The target is a bacterial PDZ domain-containing protein, possibly just one domain of it. Its site spans strands rich in hydrophobic side chains, together with neighbouring loops and helices that add aromatic and charged groups.

Target sequence: MLKIKFFLFYLTISISYGFPPIKLDDVDTFIISKYLGDTSYVKTLLDDDFKYYHTPYIGLGVKSNYVDGSLLVTRVINDSIRAYLNVGDRIYEHNGKIIDSLGLSTNGAVGEIQKLVIVKKGDSLFNEIMIPISENQYIDDKTTFLESIIRYNDVWYDFDLDIKDIIIKKNKIVVYYKWEGSKIEMGDVYSFSAIEIYTLNKKRNRILKIEGIWSEKQFRDQFN

Starting minibinder, 64 residues: RRRFRFDDDDIRSLLEKYLIDSLGLDLDDEDDLDLLEDILDMFADFSGYGYFFDFDDDDDESII

This is the structural model for those sequences.
Amino acid sequence: MLKIKFFLFYLTISISYGFPPIKLDDVDTFIISKYLGDTSYVKTLLDDDFKYYHTPYIGLGVKSNYVDGSLLVTRVINDSIRAYLNVGDRIYEHNGKIIDSLGLSTNGAVGEIQKLVIVKKGDSLFNEIMIPISENQYIDDKTTFLESIIRYNDVWYDFDLDIKDIIIKKNKIVVYYKWEGSKIEMGDVYSFSAIEIYTLNKKRNRILKIEGIWSEKQFRDQFN
Amino acid sequence: RRRFRFDDDDIRSLLEKYLIDSLGLDLDDEDDLDLLEDILDMFADFSGYGYFFDFDDDDDESII
Repeated sequence: MLKIKFFLFYLTISISYGFPPIKLDDVDTFIISKYLGDTSYVKTLLDDDFKYYHTPYIGLGVKSNYVDGSLLVTRVINDSIRAYLNVGDRIYEHNGKIIDSLGLSTNGAVGEIQKLVIVKKGDSLFNEIMIPISENQYIDDKTTFLESIIRYNDVWYDFDLDIKDIIIKKNKIVVYYKWEGSKIEMGDVYSFSAIEIYTLNKKRNRILKIEGIWSEKQFRDQFN
Repeated sequence: RRRFRFDDDDIRSLLEKYLIDSLGLDLDDEDDLDLLEDILDMFADFSGYGYFFDFDDDDDESII
């Protein structure tokens, strides 16, 4: 009798372990575990093709560093921009203005043409290109996302998470939360607000994607 | 640094379009309109948004 109860218990655990539906309490635990850098737990809830979508923005669609009078392109965010700019290209002028340490900001509507003076990677000749302002979105694949969360625990001594609201629509879960943390024990408290949209797979046992929106300017202003 | 314009009409319009598409909202559906309004009200005290989450305030890389 006792051996039969343990067998049924083990079978129940085995059946539910790999494929339990994600519950709302699992979302809370996931967010906490993300900010703890617990990749072992976080990974168990992510689909193999998981992606993290950052907030869309209007611009040129690249990451850059200012180096010796130019912006060195370090990453192409929007694949359509590869027709214009690639990693290792250097931007020297924008709309007739020489690039300085303040970098480059675009003003204008999507599709508005920007004139750049660039040097392609491995070249020495200046080229003038015409590139449209676009809608762009930084997207992390599963590997990049897991690498990024490892460092949260290295930066922050502790934090508190306050989930303000959860809204469910079909296979999507919208979570609004406030995060508060400190870099050292009993140090200053810094905070941000975030909205994350969780899209579950058809079986509702894995997260296909997260779309995040957070109060970055509000957060950054606390350090000034 | 980064460009922040939550109160910019273009940025707000981009975000509204993004939320409608992401959540599959039907603007003729009253419940979907209420959901959109509820989410936009959550942004009431946001003063900007980021292109990716970054805990380091000494950032020498920028998204353009």

All structures and binding changes here are computational predictions, not experimental observations. Each step alters the best design so far, the incumbent, and is compared with it.

## Step 1: S47D, Y51M

Q: Binder S47 grazes target Q218, while binder Y51 rests against target Y57 and hydrogen-bonds through its backbone to E216. What do S47D and Y51M do?

A: Predicted binding is about the same, and the incumbent stays. D47 has no lasting partner and M51 only brushes target E216, suggesting that the tyrosine's contacts are dispensable.

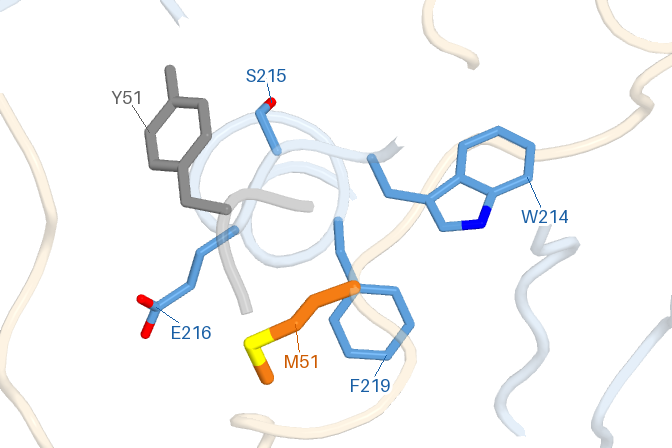
Y51M near target W214, E216 and F219, with the old binder overlaid on the new pose (old side chain gray, new orange, target residues blue). In every panel, a dashed line is a polar contact in that particular model; the text goes by what most predictions agree on, which may be fewer bonds.

## Step 2: L25E, Y49V, I63M

Q: Binder L25 touches target K169, Y49 skims target T55 and W214, and I63 meets target Y57, K63 and I77. How do L25E, Y49V and I63M fare?

A: They are expected to reduce affinity greatly. M63 keeps the same partners and V49 remains peripheral, but E25 leaves target K169, and nearby binder L23 loses target V174 and I197. Loosened packing there may contribute.

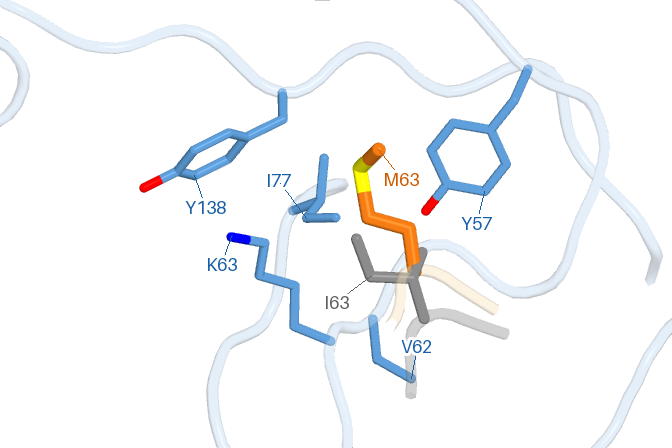
I63M beside target Y57, K63 and I77.

## Step 3: I11Q, L15V

Q: In the binder's first helix, I11 has no stable contact and L15 leans on target I213. What follows from I11Q and L15V?

A: Predicted binding is stronger, and both are carried forward. Q11 lies against target Y57 and hydrogen-bonds to the backbone of P56 and I58, while V15 makes only light contact. Satisfying those backbone groups plausibly outweighs a lost salt bridge between binder K17 and target E135, though neither substitution is tested alone.

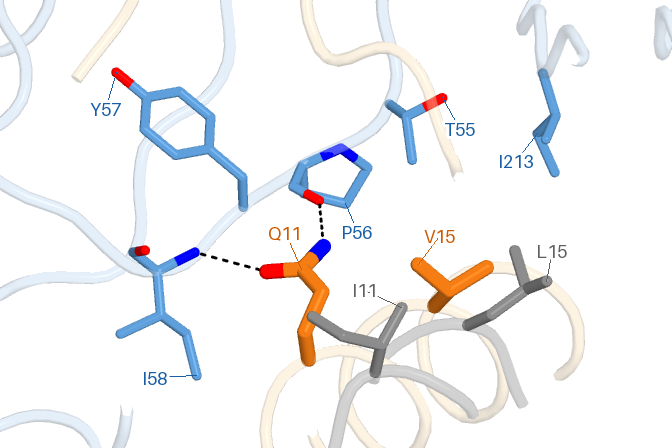
I11Q and L15V with target P56, Y57, I58 and I213.

## Step 4: R3Y, F55L, I64L

Q: Binder R3 lacks a steady partner, and F55 sits among target Y35, Y152, W156, W179 and F192. Binder I64 pairs with the target backbone and touches its L60, V62 and L104. What about R3Y, F55L and I64L?

A: The trio is expected to enhance affinity and joins the incumbent. Y3 reaches target E216, K217 and R220, and L55 trades target W156 for W214 and F219. L64 keeps its backbone bonds and adds target S64 and L71. Leucine may fit both pockets better, but the credit cannot be divided.

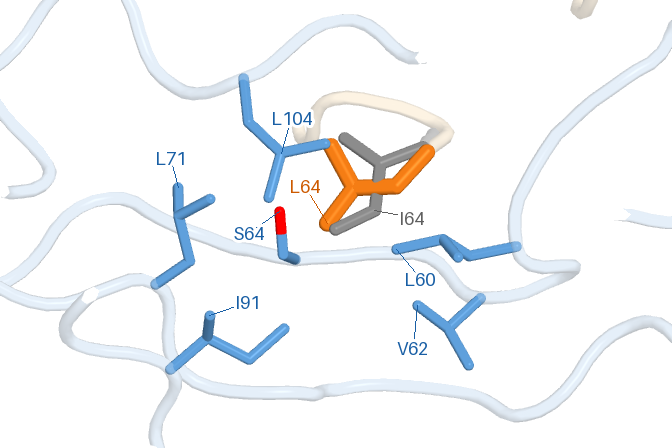
I64L among target L60, V62, S64, L71 and L104.

## Step 5: D56N, D57R

Q: The backbone of binder D56 bonds to target R220, while D57 touches target F223 and forms a salt bridge with K183. What happens with D56N and D57R?

A: Stronger predicted binding makes this the incumbent. N56 lies against target Y152 and V155, hydrogen-bonding to W156 and the R151 backbone. R57 forms a salt bridge with target E216, despite the positive R220 nearby. A neutral amide may suit the aromatic patch better than a carboxylate, and the new charge pair may also help.

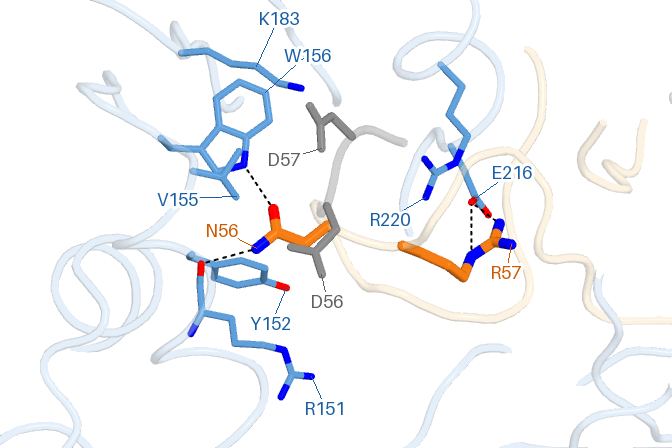
D56N and D57R with target Y152, W156, K183, E216 and R220.

## Step 6: Y3T, M42N

Q: Binder Y3 now only grazes target S105, and M42, in the second helix, covers target D165, Y176 and I195. What comes of Y3T and M42N?

A: Predicted binding is weaker. T3 makes no lasting contact, and N42 retains only target Y176. A short polar side chain probably covers this largely hydrophobic strand surface poorly.

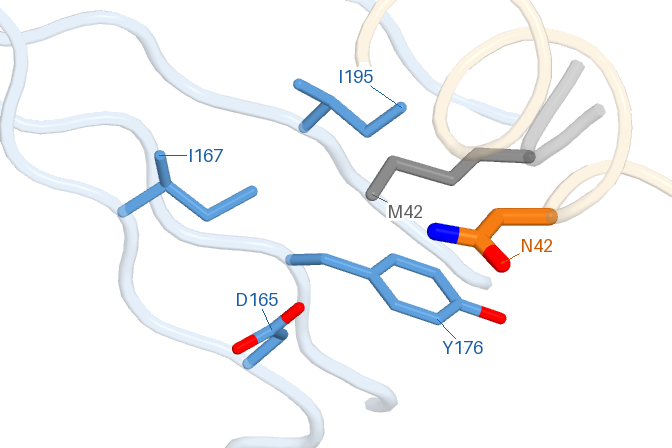
M42N facing target D165, Y176 and I195.

## Step 7: D10P, E61S

Q: Binder D10 touches target G108 and A109, bonding to the latter's backbone, while E61 skims target K63 to N65. How do D10P and E61S compare?

A: This pair is expected to reduce affinity. S61 stays marginal, and P10 keeps its neighbours but loses the hydrogen bond, a possible cause.

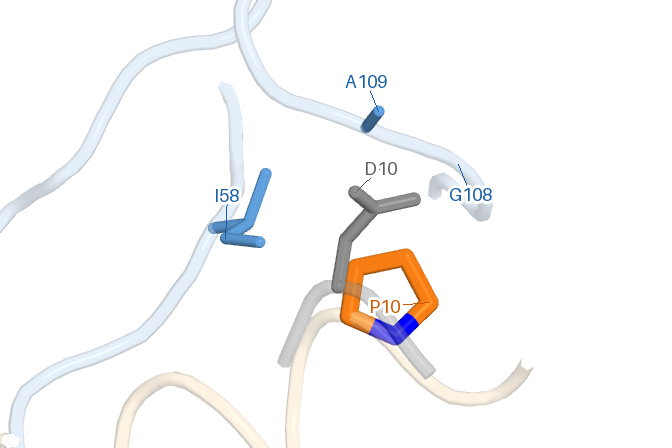
D10P next to target G108 and A109.

## Step 8: D32Y, I39W

Q: Binder D32 forms a salt bridge with target K169, and I39 lightly contacts target V174 and I195. What do D32Y and I39W bring?

A: Predicted binding is far weaker. Y32 gives up the salt bridge and meets target I167, while W39 presses on target V174, Y176 and I195. Binder Y18 loses its hydrogen bonds to target Q137 and E211, so the added bulk may displace the helices.

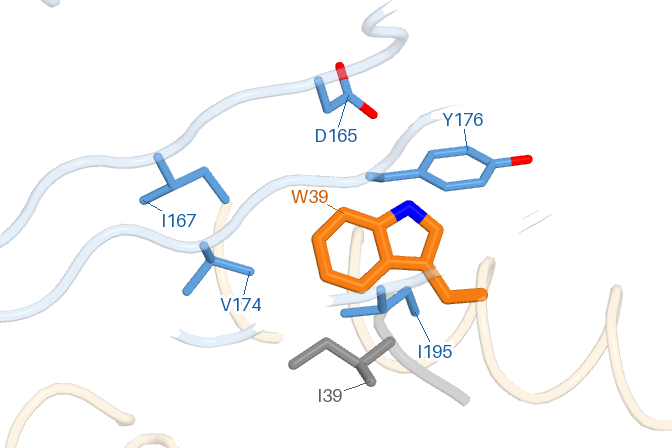
I39W against target V174, Y176 and I195.

## Step 9: Y18L, G48R

Q: Binder Y18 rests on target P56 and hydrogen-bonds to Q137 and E211. Binder G48 pairs backbone to backbone with target E216 and K217. What is the effect of Y18L and G48R?

A: Together they are expected to reduce affinity. L18 keeps only target P56, and R48 touches target K217 without the backbone pairing. Lost hydrogen bonds at either position could be responsible.

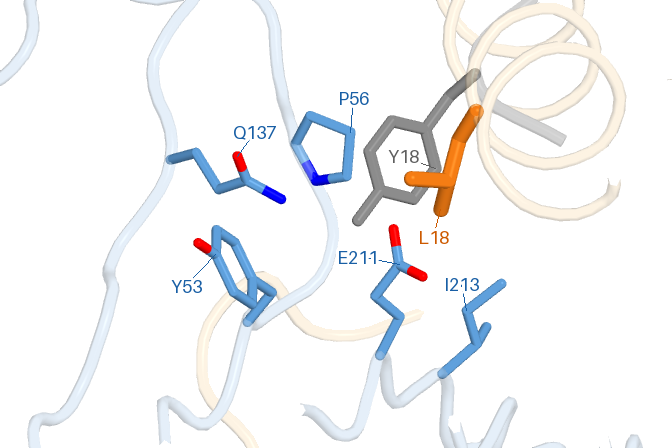
Y18L near target P56, Q137 and E211.

## Step 10: S22N, F53Y

Q: Binder S22 bonds to target K172 and E211, and F53 nestles among target Y52, F192, A194, E196, G212 and W214. How do S22N and F53Y turn out?

A: Much weaker binding is predicted. N22 preserves the serine's bonds. Y53 hydrogen-bonds to target Y35 and Y177, but its packing shrinks to F192 and W214. Accommodating the hydroxyl may pull the ring out of its seat.

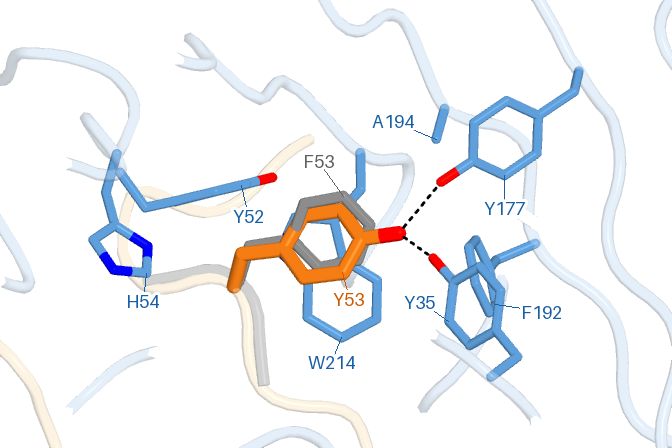
F53Y among target Y35, Y177, F192 and W214.

## Step 11: L55F, R57Q, D59F

Q: Binder L55 occupies the aromatic pocket around target Y152, while R57 and D59 pair with target E216 and R220, respectively. What results from L55F, R57Q and D59F?

A: The set is expected to reduce affinity sharply. F55 stays in the pocket without target F219, Q57 has no steady partner, and F59 meets target F223. Losing the salt bridges probably matters, and the result also fits a preference for leucine at binder position 55.

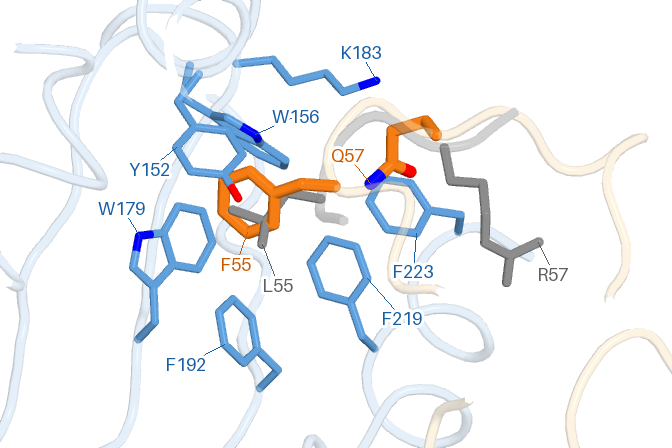
L55F and R57Q with target Y152, W156, W179, F192 and F219.

## Step 12: F43W, F53I

Q: Binder F43 lies on target I195 and I213, and F53 fills its pocket beside target F192 and W214. What about F43W and F53I?

A: Here predicted binding is weaker. W43 hardly reaches its partners despite its size. I53 holds target Y52, G212 and W214 and adds I213, but loses F192, A194 and E196. At both positions, shape seems to matter beyond hydrophobicity.

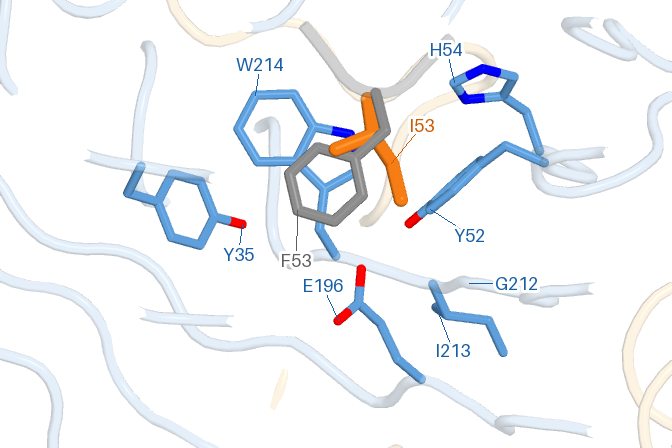
F53I beside target Y52, G212, I213 and W214.

## Step 13: F46M, G48E, D58F

Q: Binder F46 spans target Y176, S193 to I195 and I213 to S215. Binder G48 bonds to the target backbone, and D58 has no stable contact. What do F46M, G48E and D58F do?

A: Predicted binding becomes far weaker, and the pose shifts. M46 loses target I213 to S215 and E48 disengages, although F58 finds target V155 and W156. The ring and the flexible glycine may both help seat this loop.

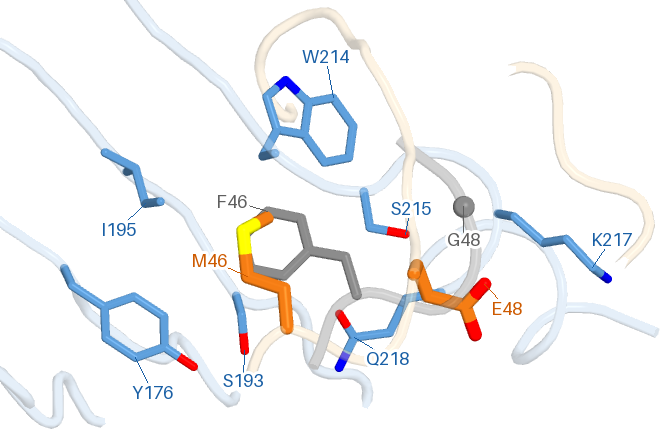
F46M and G48E near target Y176, I195, W214 and K217.

## Step 14: L23M, F53A

Q: Binder L23 contacts target K172, V174 and I197, and F53 reaches from target Y52 to W214. How do L23M and F53A fare?

A: They are expected to reduce affinity substantially. M23 keeps the same partners, whereas A53 retains only target W214. An emptied pocket is the likelier cause.

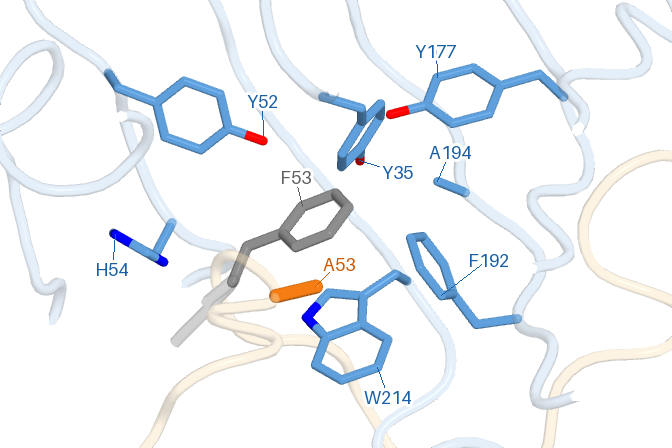
F53A with target Y52, F192, A194 and W214.

## Step 15: R1N, F53S

Q: Binder R1 touches target L102, and F53, besides filling its pocket, bonds through its backbone to target H54. What follows from R1N and F53S?

A: Predicted binding is much weaker. N1 only skims target L102, L104 and S105, and S53 merely brushes target W214, E216 and R220. Small, polar serine presumably cannot replace the buried ring.

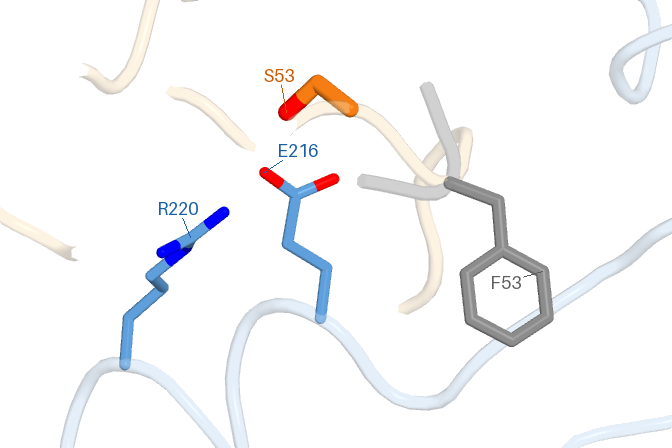
F53S near target E216 and R220, with the old binder overlaid on the new pose.

## Step 16: R1F, Y18Q, D60I

Q: Binder R1 meets target L102, Y18 engages target P56, Q137 and E211, and D60 pairs with the backbone of target Y66. What happens with R1F, Y18Q and D60I?

A: These substitutions are expected to reduce affinity greatly. F1 grazes target S105, I60 loses the backbone pairing, and Q18 keeps the hydrogen bonds with less packing. Binder G48 and F52 also lose backbone bonds, so the cost may be spread widely.

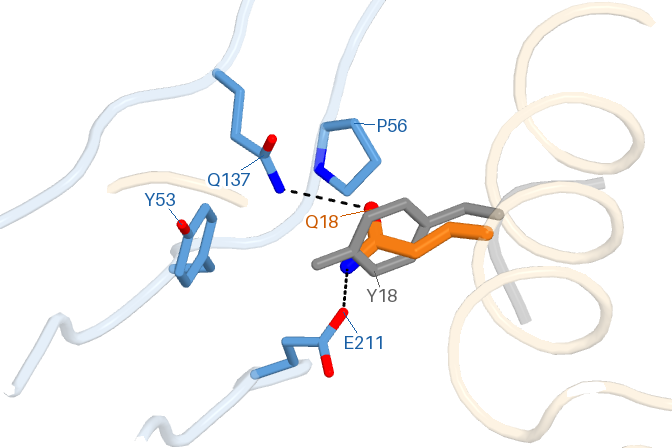
Y18Q beside target P56, Q137 and E211.

## The resulting design

The best design comes from step 5 and carries R3Y, I11Q, L15V, F55L, D56N, D57R and I64L. Its predicted binding is far stronger than the starting design's, and its interface is modelled with confidence.

Final sequence: RRYFRFDDDDQRSLVEKYLIDSLGLDLDDEDDLDLLEDILDMFADFSGYGYFFDLNRDDDESIL

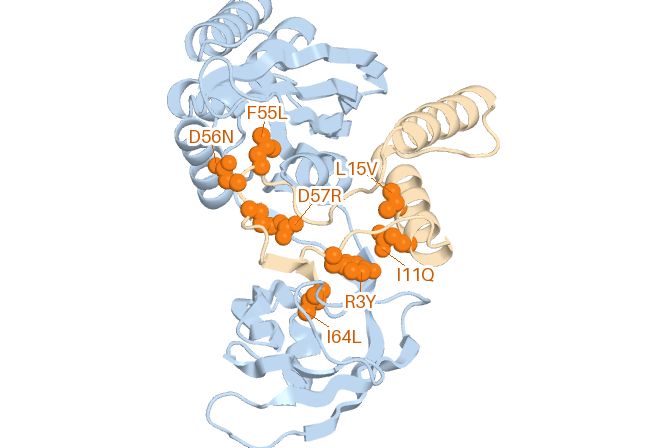
The final complex, with the target pale blue, the binder pale orange and side chains that differ from the start as orange spheres.

## What this target wants

Because substitutions come in groups, preferences at single positions are inferences. The predictions favor closely fitted hydrophobic side chains, most consistently phenylalanine at binder position 53, beside target F192 and W214. They also favor binder M42, F43 and F46 over the target's strands, and leucine at binder positions 55 and 64.

Around these, they favor polar groups with specific partners: binder D10, Q11, Y18 and N56 for hydrogen bonds, D32, R57 and D59 for salt bridges, and G48 for backbone pairing. They disfavor shrinking binder F53 or adding a hydroxyl to it, crowding the second helix with tryptophan, and trading salt bridges or backbone bonds for extra hydrophobic contact.